Designing a nanobody against a bacterial DUF2288 domain-containing protein

How can a binder cover exposed hydrophobic side chains while also satisfying the charged and polar groups beside them? This site on a bacterial DUF2288 domain-containing protein mixes both kinds of surface, and any polar group that is cut off from water needs a new partner. The structures and binding effects described here may be plausible, but all are computed rather than measured.

Target sequence: MQDIKDKLAEDIADIEWKDLIPHSQRDAIIVVTPHLDLLDVGVAIASDNTQSVQHWISESLIYKPSAQQLSNWNAQPDTKFSTLIVQPFVLVAQSD

Starting nanobody: EVQLVESGGGLVQPGGSLRLSCAASGFTFSDSRMSWVRQAPGKGLEWIGRIGFFDFEEYNPSLKSLVTISRDNSKNTLYLQMNSLRAEDTATYYCATRLYGGGGSSMDYWGQGTTVTVSS

This is the structural model for those sequences.
Amino acid sequence: MQDIKDKLAEDIADIEWKDLIPHSQRDAIIVVTPHLDLLDVGVAIASDNTQSVQHWISESLIYKPSAQQLSNWNAQPDTKFSTLIVQPFVLVAQSD
Amino acid sequence: EVQLVESGGGLVQPGGSLRLSCAASGFTFSDSRMSWVRQAPGKGLEWIGRIGFFDFEEYNPSLKSLVTISRDNSKNTLYLQMNSLRAEDTATYYCATRLYGGGGSSMDYWGQGTTVTVSS
Repeated sequence: MQDIKDKLAEDIADIEWKDLIPHSQRDAIIVVTPHLDLLDVGVAIASDNTQSVQHWISESLIYKPSAQQLSNWNAQPDTKFSTLIVQPFVLVAQSD
Repeated sequence: EVQLVESGGGLVQPGGSLRLSCAASGFTFSDSRMSWVRQAPGKGLEWIGRIGFFDFEEYNPSLKSLVTISRDNSKNTLYLQMNSLRAEDTATYYCATRLYGGGGSSMDYWGQGTTVTVSS
């Protein structure tokens, strides 16, 4: 568990939306709300922590972006995200 | 108690289509990781695909063009749509799930299976 967390922490990167567009086109983008730690969500998904992931989805704390969010980001492709890839998903948190 | 019950199997002509159902109870169904697996007579288990978090679907590449997995959370039911069926698709079809974390590829719970026979 801690080894996975340390490895995933090294993979967090700041990425502009323009470079995330291919992932949005395959419906792989998962938005993580500011109330959650991006790394904690990544660890839970990578370790198959079904109860935590189900809870966060049910509370809308992690979610697929809405059509409006995608449209807004496509119009402002320099928008920056903290990003963590946990295949098949790409987890993003907007830096605002 | 966790229960998985498959239905919808039967005899079908080559080239035909069939939809299998898996009724689930005893656990939180939405965003649970659910799989379809089949076993042809005298053969080992063959993974067909799964549906998991955010309804993300993954398929065995050799079967991807022939099958579609879906689910209806209001009915706690998992589906397997099969098209263009061939004699080699004759098998017992199982639904299965993993409910708790941990590594490995094994499933924690299995249904009893439903048999599909593809024959003229």

Residues are numbered sequentially along each chain, not by an antibody scheme. Every replacement is in the binder, and each round is compared with the template, the best design so far.

Round 1. Asp31 in CDR1 rests against the target's Ile57. Does D31N improve predicted affinity?

Result: Yes, predicted affinity improves, and this variant becomes the template. Asn31 hydrogen-bonds to target Gln54, which loses its bonds to the backbone of binder Thr28 and Ser30. The CDR2 region gains contacts with target Ala28, Asp48 and Pro88. A neutral amide probably suits the hydrophobic neighborhood better than a carboxylate.

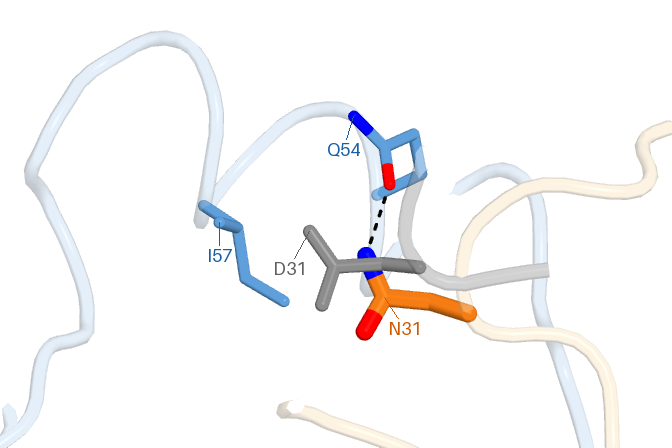
D31N, with the old side chain gray, the new one orange, and target Gln54 and Ile57 blue. In every panel, a dashed line is a polar contact in that particular model; only those that persist from model to model count as bonds in the text.

Round 2. Arg33 in CDR1 and Arg98 in CDR3 both form salt bridges with the target's Asp48. True or false: R33V+R98T changes predicted binding very little.

Result: False; predicted binding improves, and both replacements are kept. The pose shifts: Val33 grazes target Asp48 and Thr50, Thr98 makes a backbone hydrogen bond with Thr50, and binder Arg50 takes over the salt bridge. Target Gln54 trades binder Asn31 for Thr28 and Ser30 again. Less crowding of positive charge may help, but neither replacement can be credited alone.

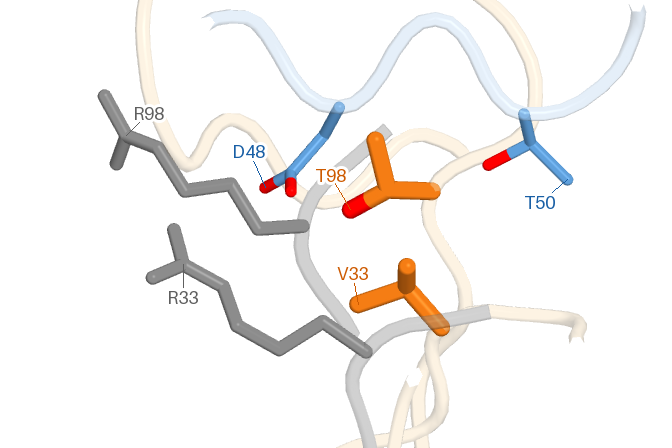
R33V+R98T beside target Asp48 and Thr50.

Round 3. Phe54 in CDR2 nestles among the target's Ile30, Ile57, Ile62, Tyr63, Lys64 and Phe89, while Thr98 bonds to target Thr50. Does F54M+T98L compromise predicted recognition?

Result: Yes, predicted recognition is severely compromised. No reliable binding arrangement emerges. Flexible methionine may fill the pocket less well than a flat ring, though Leu98 could share the blame.

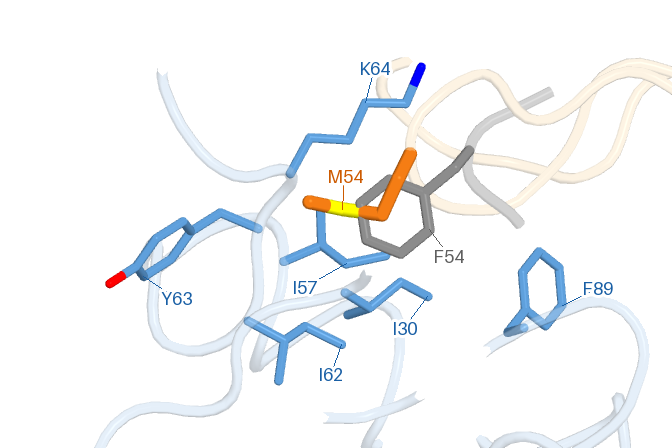
F54M with target Ile30, Ile57, Ile62, Tyr63, Lys64 and Phe89.

Round 4. Asn31 lies against the target's Ile57, and Gly101 in CDR3 skims target Ser47, Asp48 and Asn49. Is N31S+G101N predicted to improve on the template?

Result: No, it is a large step backward. Ser31 only brushes target Gln54 and Ile57, as Asn101 does Gln51. Despite some new packing, backbone hydrogen bonds from binder Thr98 to target Thr50 and from binder Gly102 to target Ser47 disappear. Losing glycine's flexibility may reshape CDR3, but the pair leaves the cause uncertain.

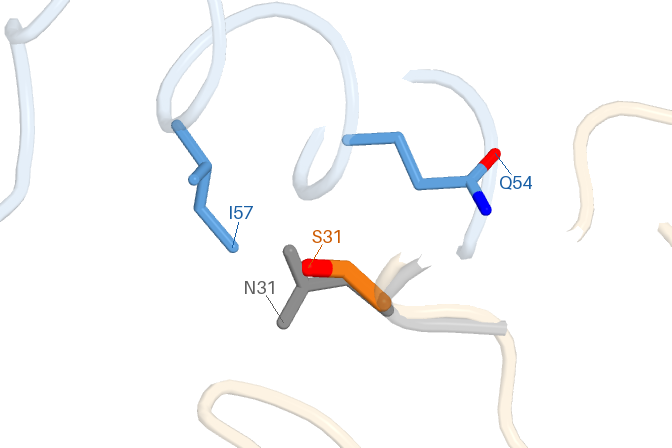
N31S near target Gln54 and Ile57.

Round 5. Consider R50K, at the CDR2 arginine that pairs with the target's Asp48. Does it raise, lower or preserve predicted binding?

Result: It lowers predicted binding. Lys50 scarcely reaches Asp48, and the salt bridge is gone. Charge alone seems insufficient; arginine's longer reach and forked hydrogen-bonding group probably matter.

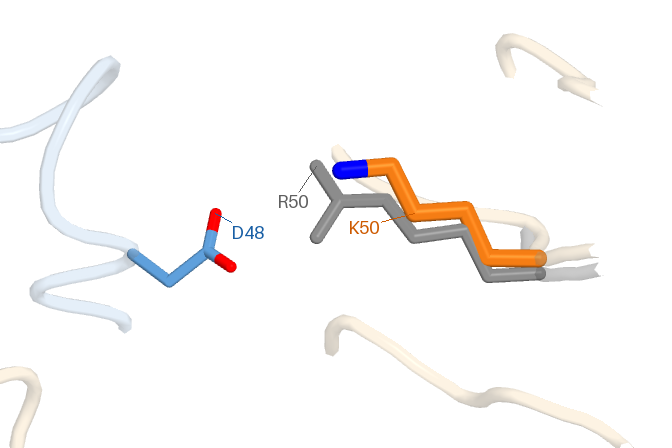
R50K beside target Asp48.

Round 6. Phe56 in CDR2 leans on the target's Pro88 and Phe89. For F56Y, in which direction, if any, does predicted binding move?

Result: There is no clear change in predicted binding, and the template keeps Phe56. Tyr56 touches the same residues, suggesting that the ring does the work and the hydroxyl adds little.

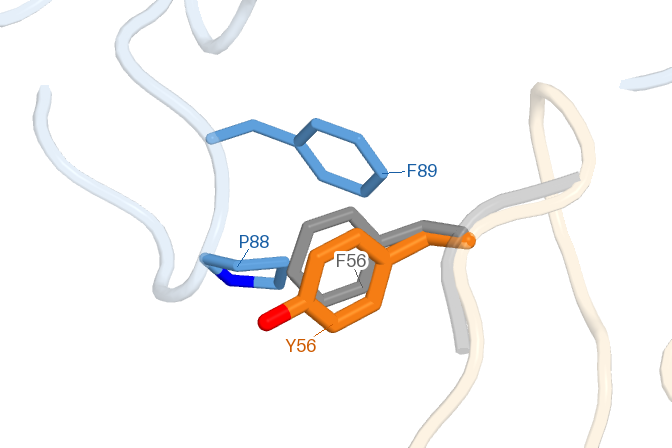
F56Y with target Pro88 and Phe89.

Round 7. Arg50 holds the target's Asp48, and Phe54 occupies the pocket around target Ile57 and Ile62. Does R50Y+F54Y improve predicted affinity?

Result: No, predicted affinity drops sharply. The binder cannot be placed with confidence. Tyrosine cannot supply the salt bridge at position 50 and may push a hydroxyl into nonpolar surroundings at 54; either could be responsible.

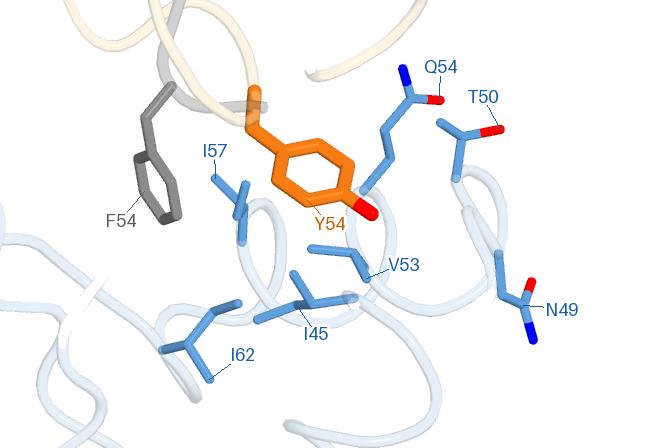
F54Y with target residues including Ile45, Val53, Ile57 and Ile62.

Round 8. True or false: F54L, which replaces only the ring in that largely hydrophobic target pocket, changes predicted binding very little.

Result: False; predicted binding deteriorates greatly. The modelled complex is too uncertain to assign contacts. Leucine is hydrophobic too, so the pocket probably also selects for the size and flatness of phenylalanine.

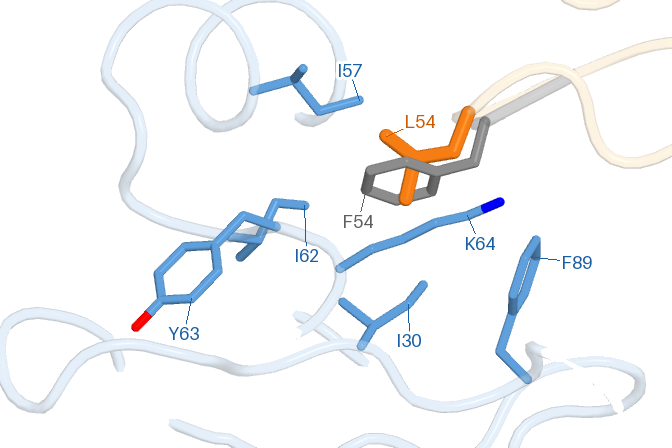
F54L with target Ile30, Ile57, Ile62, Tyr63, Lys64 and Phe89.

Round 9. Phe54's neighbors include the target's aromatic Tyr63 and Phe89. Does F54V compromise predicted recognition?

Result: Yes, predicted recognition suffers badly, and again no dependable pose appears. Valine is short and branches next to the backbone, so it would probably leave much of the pocket empty.

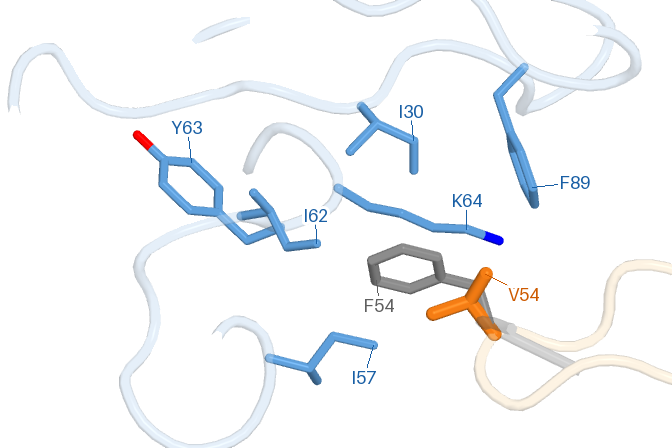
F54V laid onto the template's pose, with target residues including Ile57, Tyr63 and Phe89.

Round 10. Asn31 contacts the target's Ile57, and Arg50 pairs with target Asp48. Is N31Q+R50N predicted to be an improvement?

Result: No, it is far worse, with no trustworthy placement. Short, neutral asparagine cannot form the salt bridge, a likely cost given round 5, although the longer Gln31 may contribute.

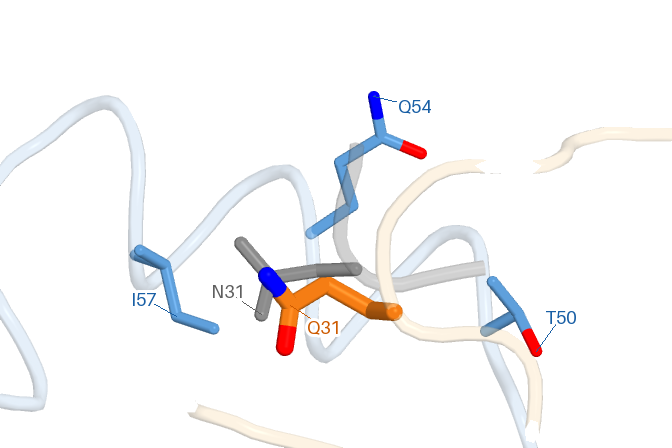
N31Q near target Thr50, Gln54 and Ile57.

Round 11. Consider V33L+G102Y. Val33 lightly touches the target's Asp48 and Thr50, and Gly102 in CDR3 bonds backbone to backbone with target Ser47. Does the pair raise, lower or preserve predicted binding?

Result: It roughly preserves predicted binding and is not carried forward. Leu33 presses against target Asp48, and Tyr102 against target Asn49. The added packing may offset the lost hydrogen bond.

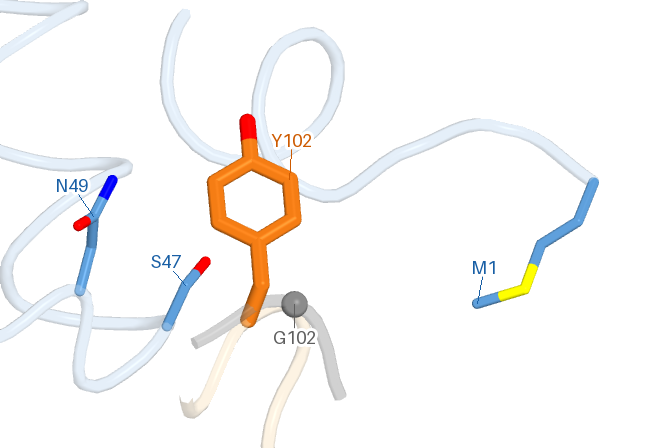
G102Y with target Met1, Ser47 and Asn49.

Round 12. Ser105 in CDR3 has no consistent contact with the target. Which way, if at all, does S105Y move predicted binding?

Result: Upward; predicted binding improves, and Tyr105 joins the template. It makes a backbone hydrogen bond with target Asp48. Binder Leu99 gains backbone-to-backbone bonds with target Thr50 and Gln51, and binder Tyr100 settles against Gln51. The larger side chain may brace CDR3 in a shape that aligns these partners.

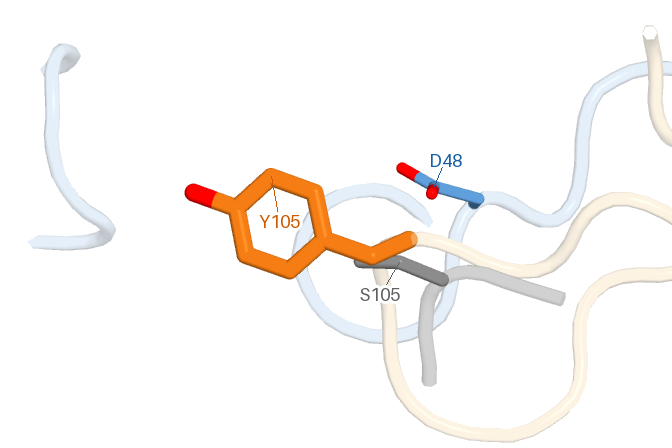
S105Y beside target Asp48.

Round 13. Ser32 in CDR1 grazes the target's Thr50 and Gln54, and Ser106 in CDR3 just reaches target Asp48. Does S32R+S106Y improve predicted affinity?

Result: No, predicted affinity falls steeply. Arg32 lies against target Thr50 and hydrogen-bonds to Gln54, while Tyr106 finds no lasting partner. Binder Thr98 and Leu99 lose their backbone bonds to the target, suggesting that the added bulk displaces CDR3.

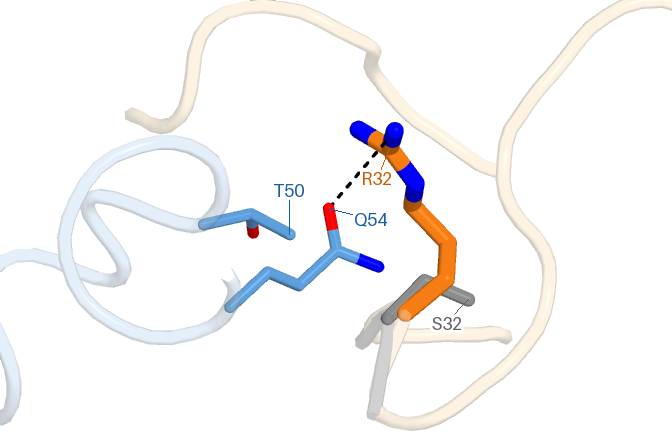
S32R with target Thr50 and Gln54.

Round 14. Phe53 in CDR2 sits among the target's Ile45, Asp48, Thr50, Val53 and Phe89. True or false: F53R changes predicted binding very little.

Result: False; predicted binding deteriorates severely, leaving no credible pose. Even with target Asp48 nearby, burying a charge on this mostly nonpolar patch is probably costly, as is losing the ring.

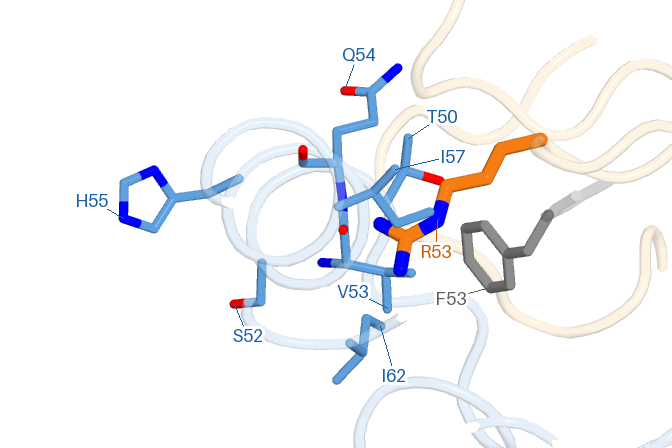
F53R laid onto the template's pose, with target residues including Thr50, Val53 and Ile57.

Round 15. Phe54 fills the pocket lined by the target's Ile30, Ile57 and Ile62, while Gly103 in CDR3 skims target Ala46 and Ser47. Does F54V+G103H compromise predicted recognition?

Result: Yes, predicted recognition is heavily compromised, and the binder's position is uncertain. F54V already fails alone on an earlier template, so it probably suffices to explain the loss. His103 provides no rescue.

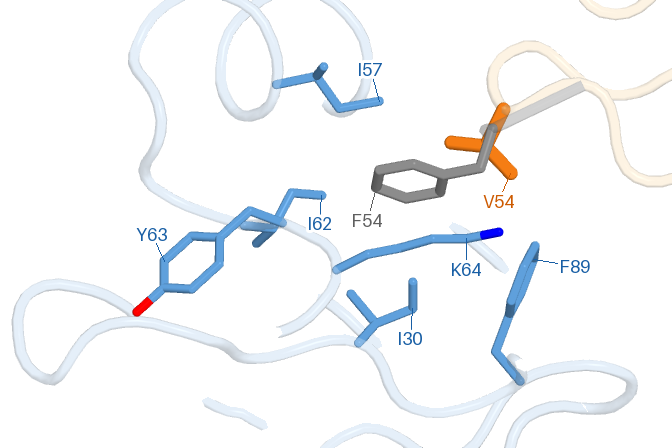
F54V overlaid on the template's pose, with target residues including Ile30, Ile57 and Ile62.

Round 16. Gly101 now shares a backbone-to-backbone hydrogen bond with the target's Asp48. Is G101S predicted to improve on the template?

Result: No, it is a step backward. Ser101 only brushes target Gln51. Binder Val33 and Tyr100 gain packing, but Thr98 and Leu99 lose their backbone bonds. Together with round 4, this suggests that glycine permits a loop shape that other residues disfavor.

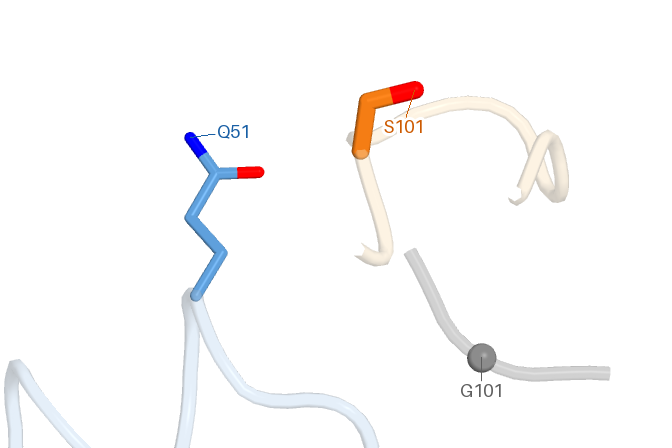
G101S near target Gln51, with the old binder laid onto the new pose.

Round 17. Consider Y100R, at the CDR3 tyrosine resting on the target's Gln51. Does it raise, lower or preserve predicted binding?

Result: It lowers predicted binding. Arg100 makes only glancing contact with target Asp48. Binder Gly103 gains a backbone bond to target Ser47, but binder Leu99 and Tyr105 lose their hydrogen bonds to the target. The ring probably helps hold the loop in register.

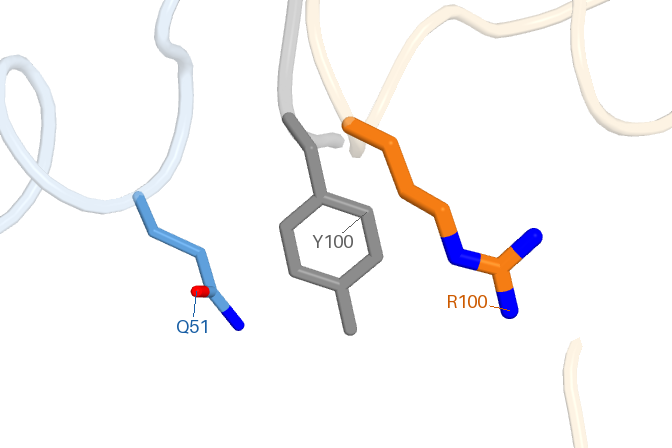
Y100R with target Gln51.

Round 18. Phe53 spans the target patch from Ile45 and Phe89 to Asp48 and Thr50. For F53I, what is the direction of any change in predicted binding?

Result: Downward; predicted binding deteriorates greatly. Ile53 contacts target Ile45, Val53, Ile57 and Phe89, but no longer Asp48 or Thr50. Binder Phe54 loses target Phe89, and binder Leu99 loses its backbone bonds. The ring's shape seems to position neighboring contacts in a way hydrophobicity alone cannot.

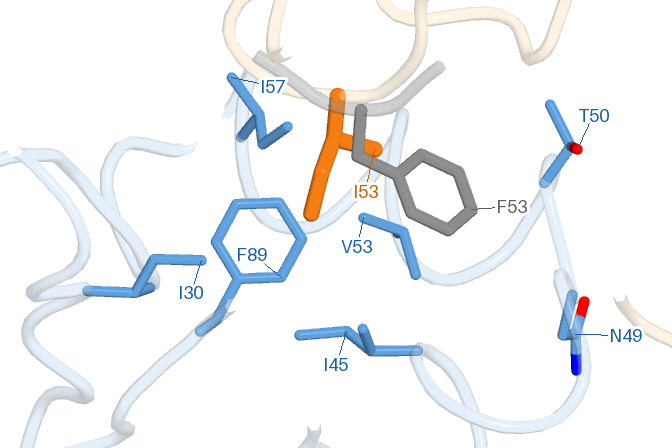
F53I with target residues including Ile45, Val53, Ile57 and Phe89.

The best design is the template from round 12, D31N+R33V+R98T+S105Y. It is predicted to bind far better than the starting nanobody, with a confidently modelled interface.

Final sequence: EVQLVESGGGLVQPGGSLRLSCAASGFTFSNSVMSWVRQAPGKGLEWIGRIGFFDFEEYNPSLKSLVTISRDNSKNTLYLQMNSLRAEDTATYYCATTLYGGGGYSMDYWGQGTTVTVSS

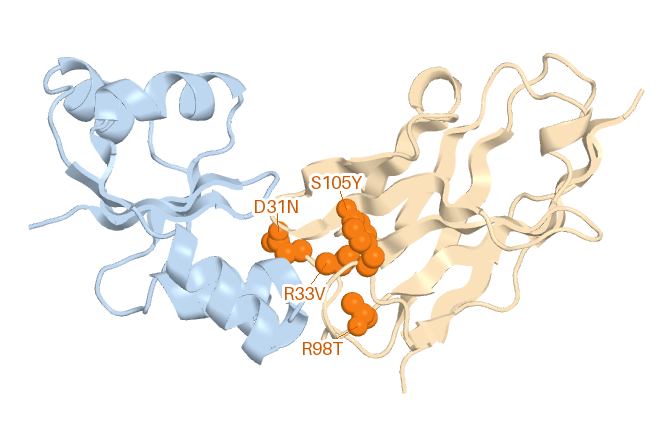
The final complex, with the target pale blue, the binder pale orange and side chains that differ from the start as orange spheres.

The predictions favor an aromatic anchor in CDR2, with phenylalanine at binder positions 53 and 54 and either phenylalanine or tyrosine at 56. They favor Arg50 as the salt-bridge partner of target Asp48, with the smaller, neutral pair Val33 and Thr98 nearby. In CDR1 they prefer asparagine to aspartate at 31, beside target Ile57, while Thr28 and Ser30 hold target Gln54.

In CDR3 the predictions favor backbone hydrogen bonds along the target's Ser47 to Gln51 stretch, apparently supported by binder Tyr100, Gly101 and Tyr105. They argue against replacing either anchor ring with an aliphatic side chain, placing arginine at 53 or 100, shortening Arg50, and adding bulk that gains a local contact at the expense of the CDR3 backbone bonds.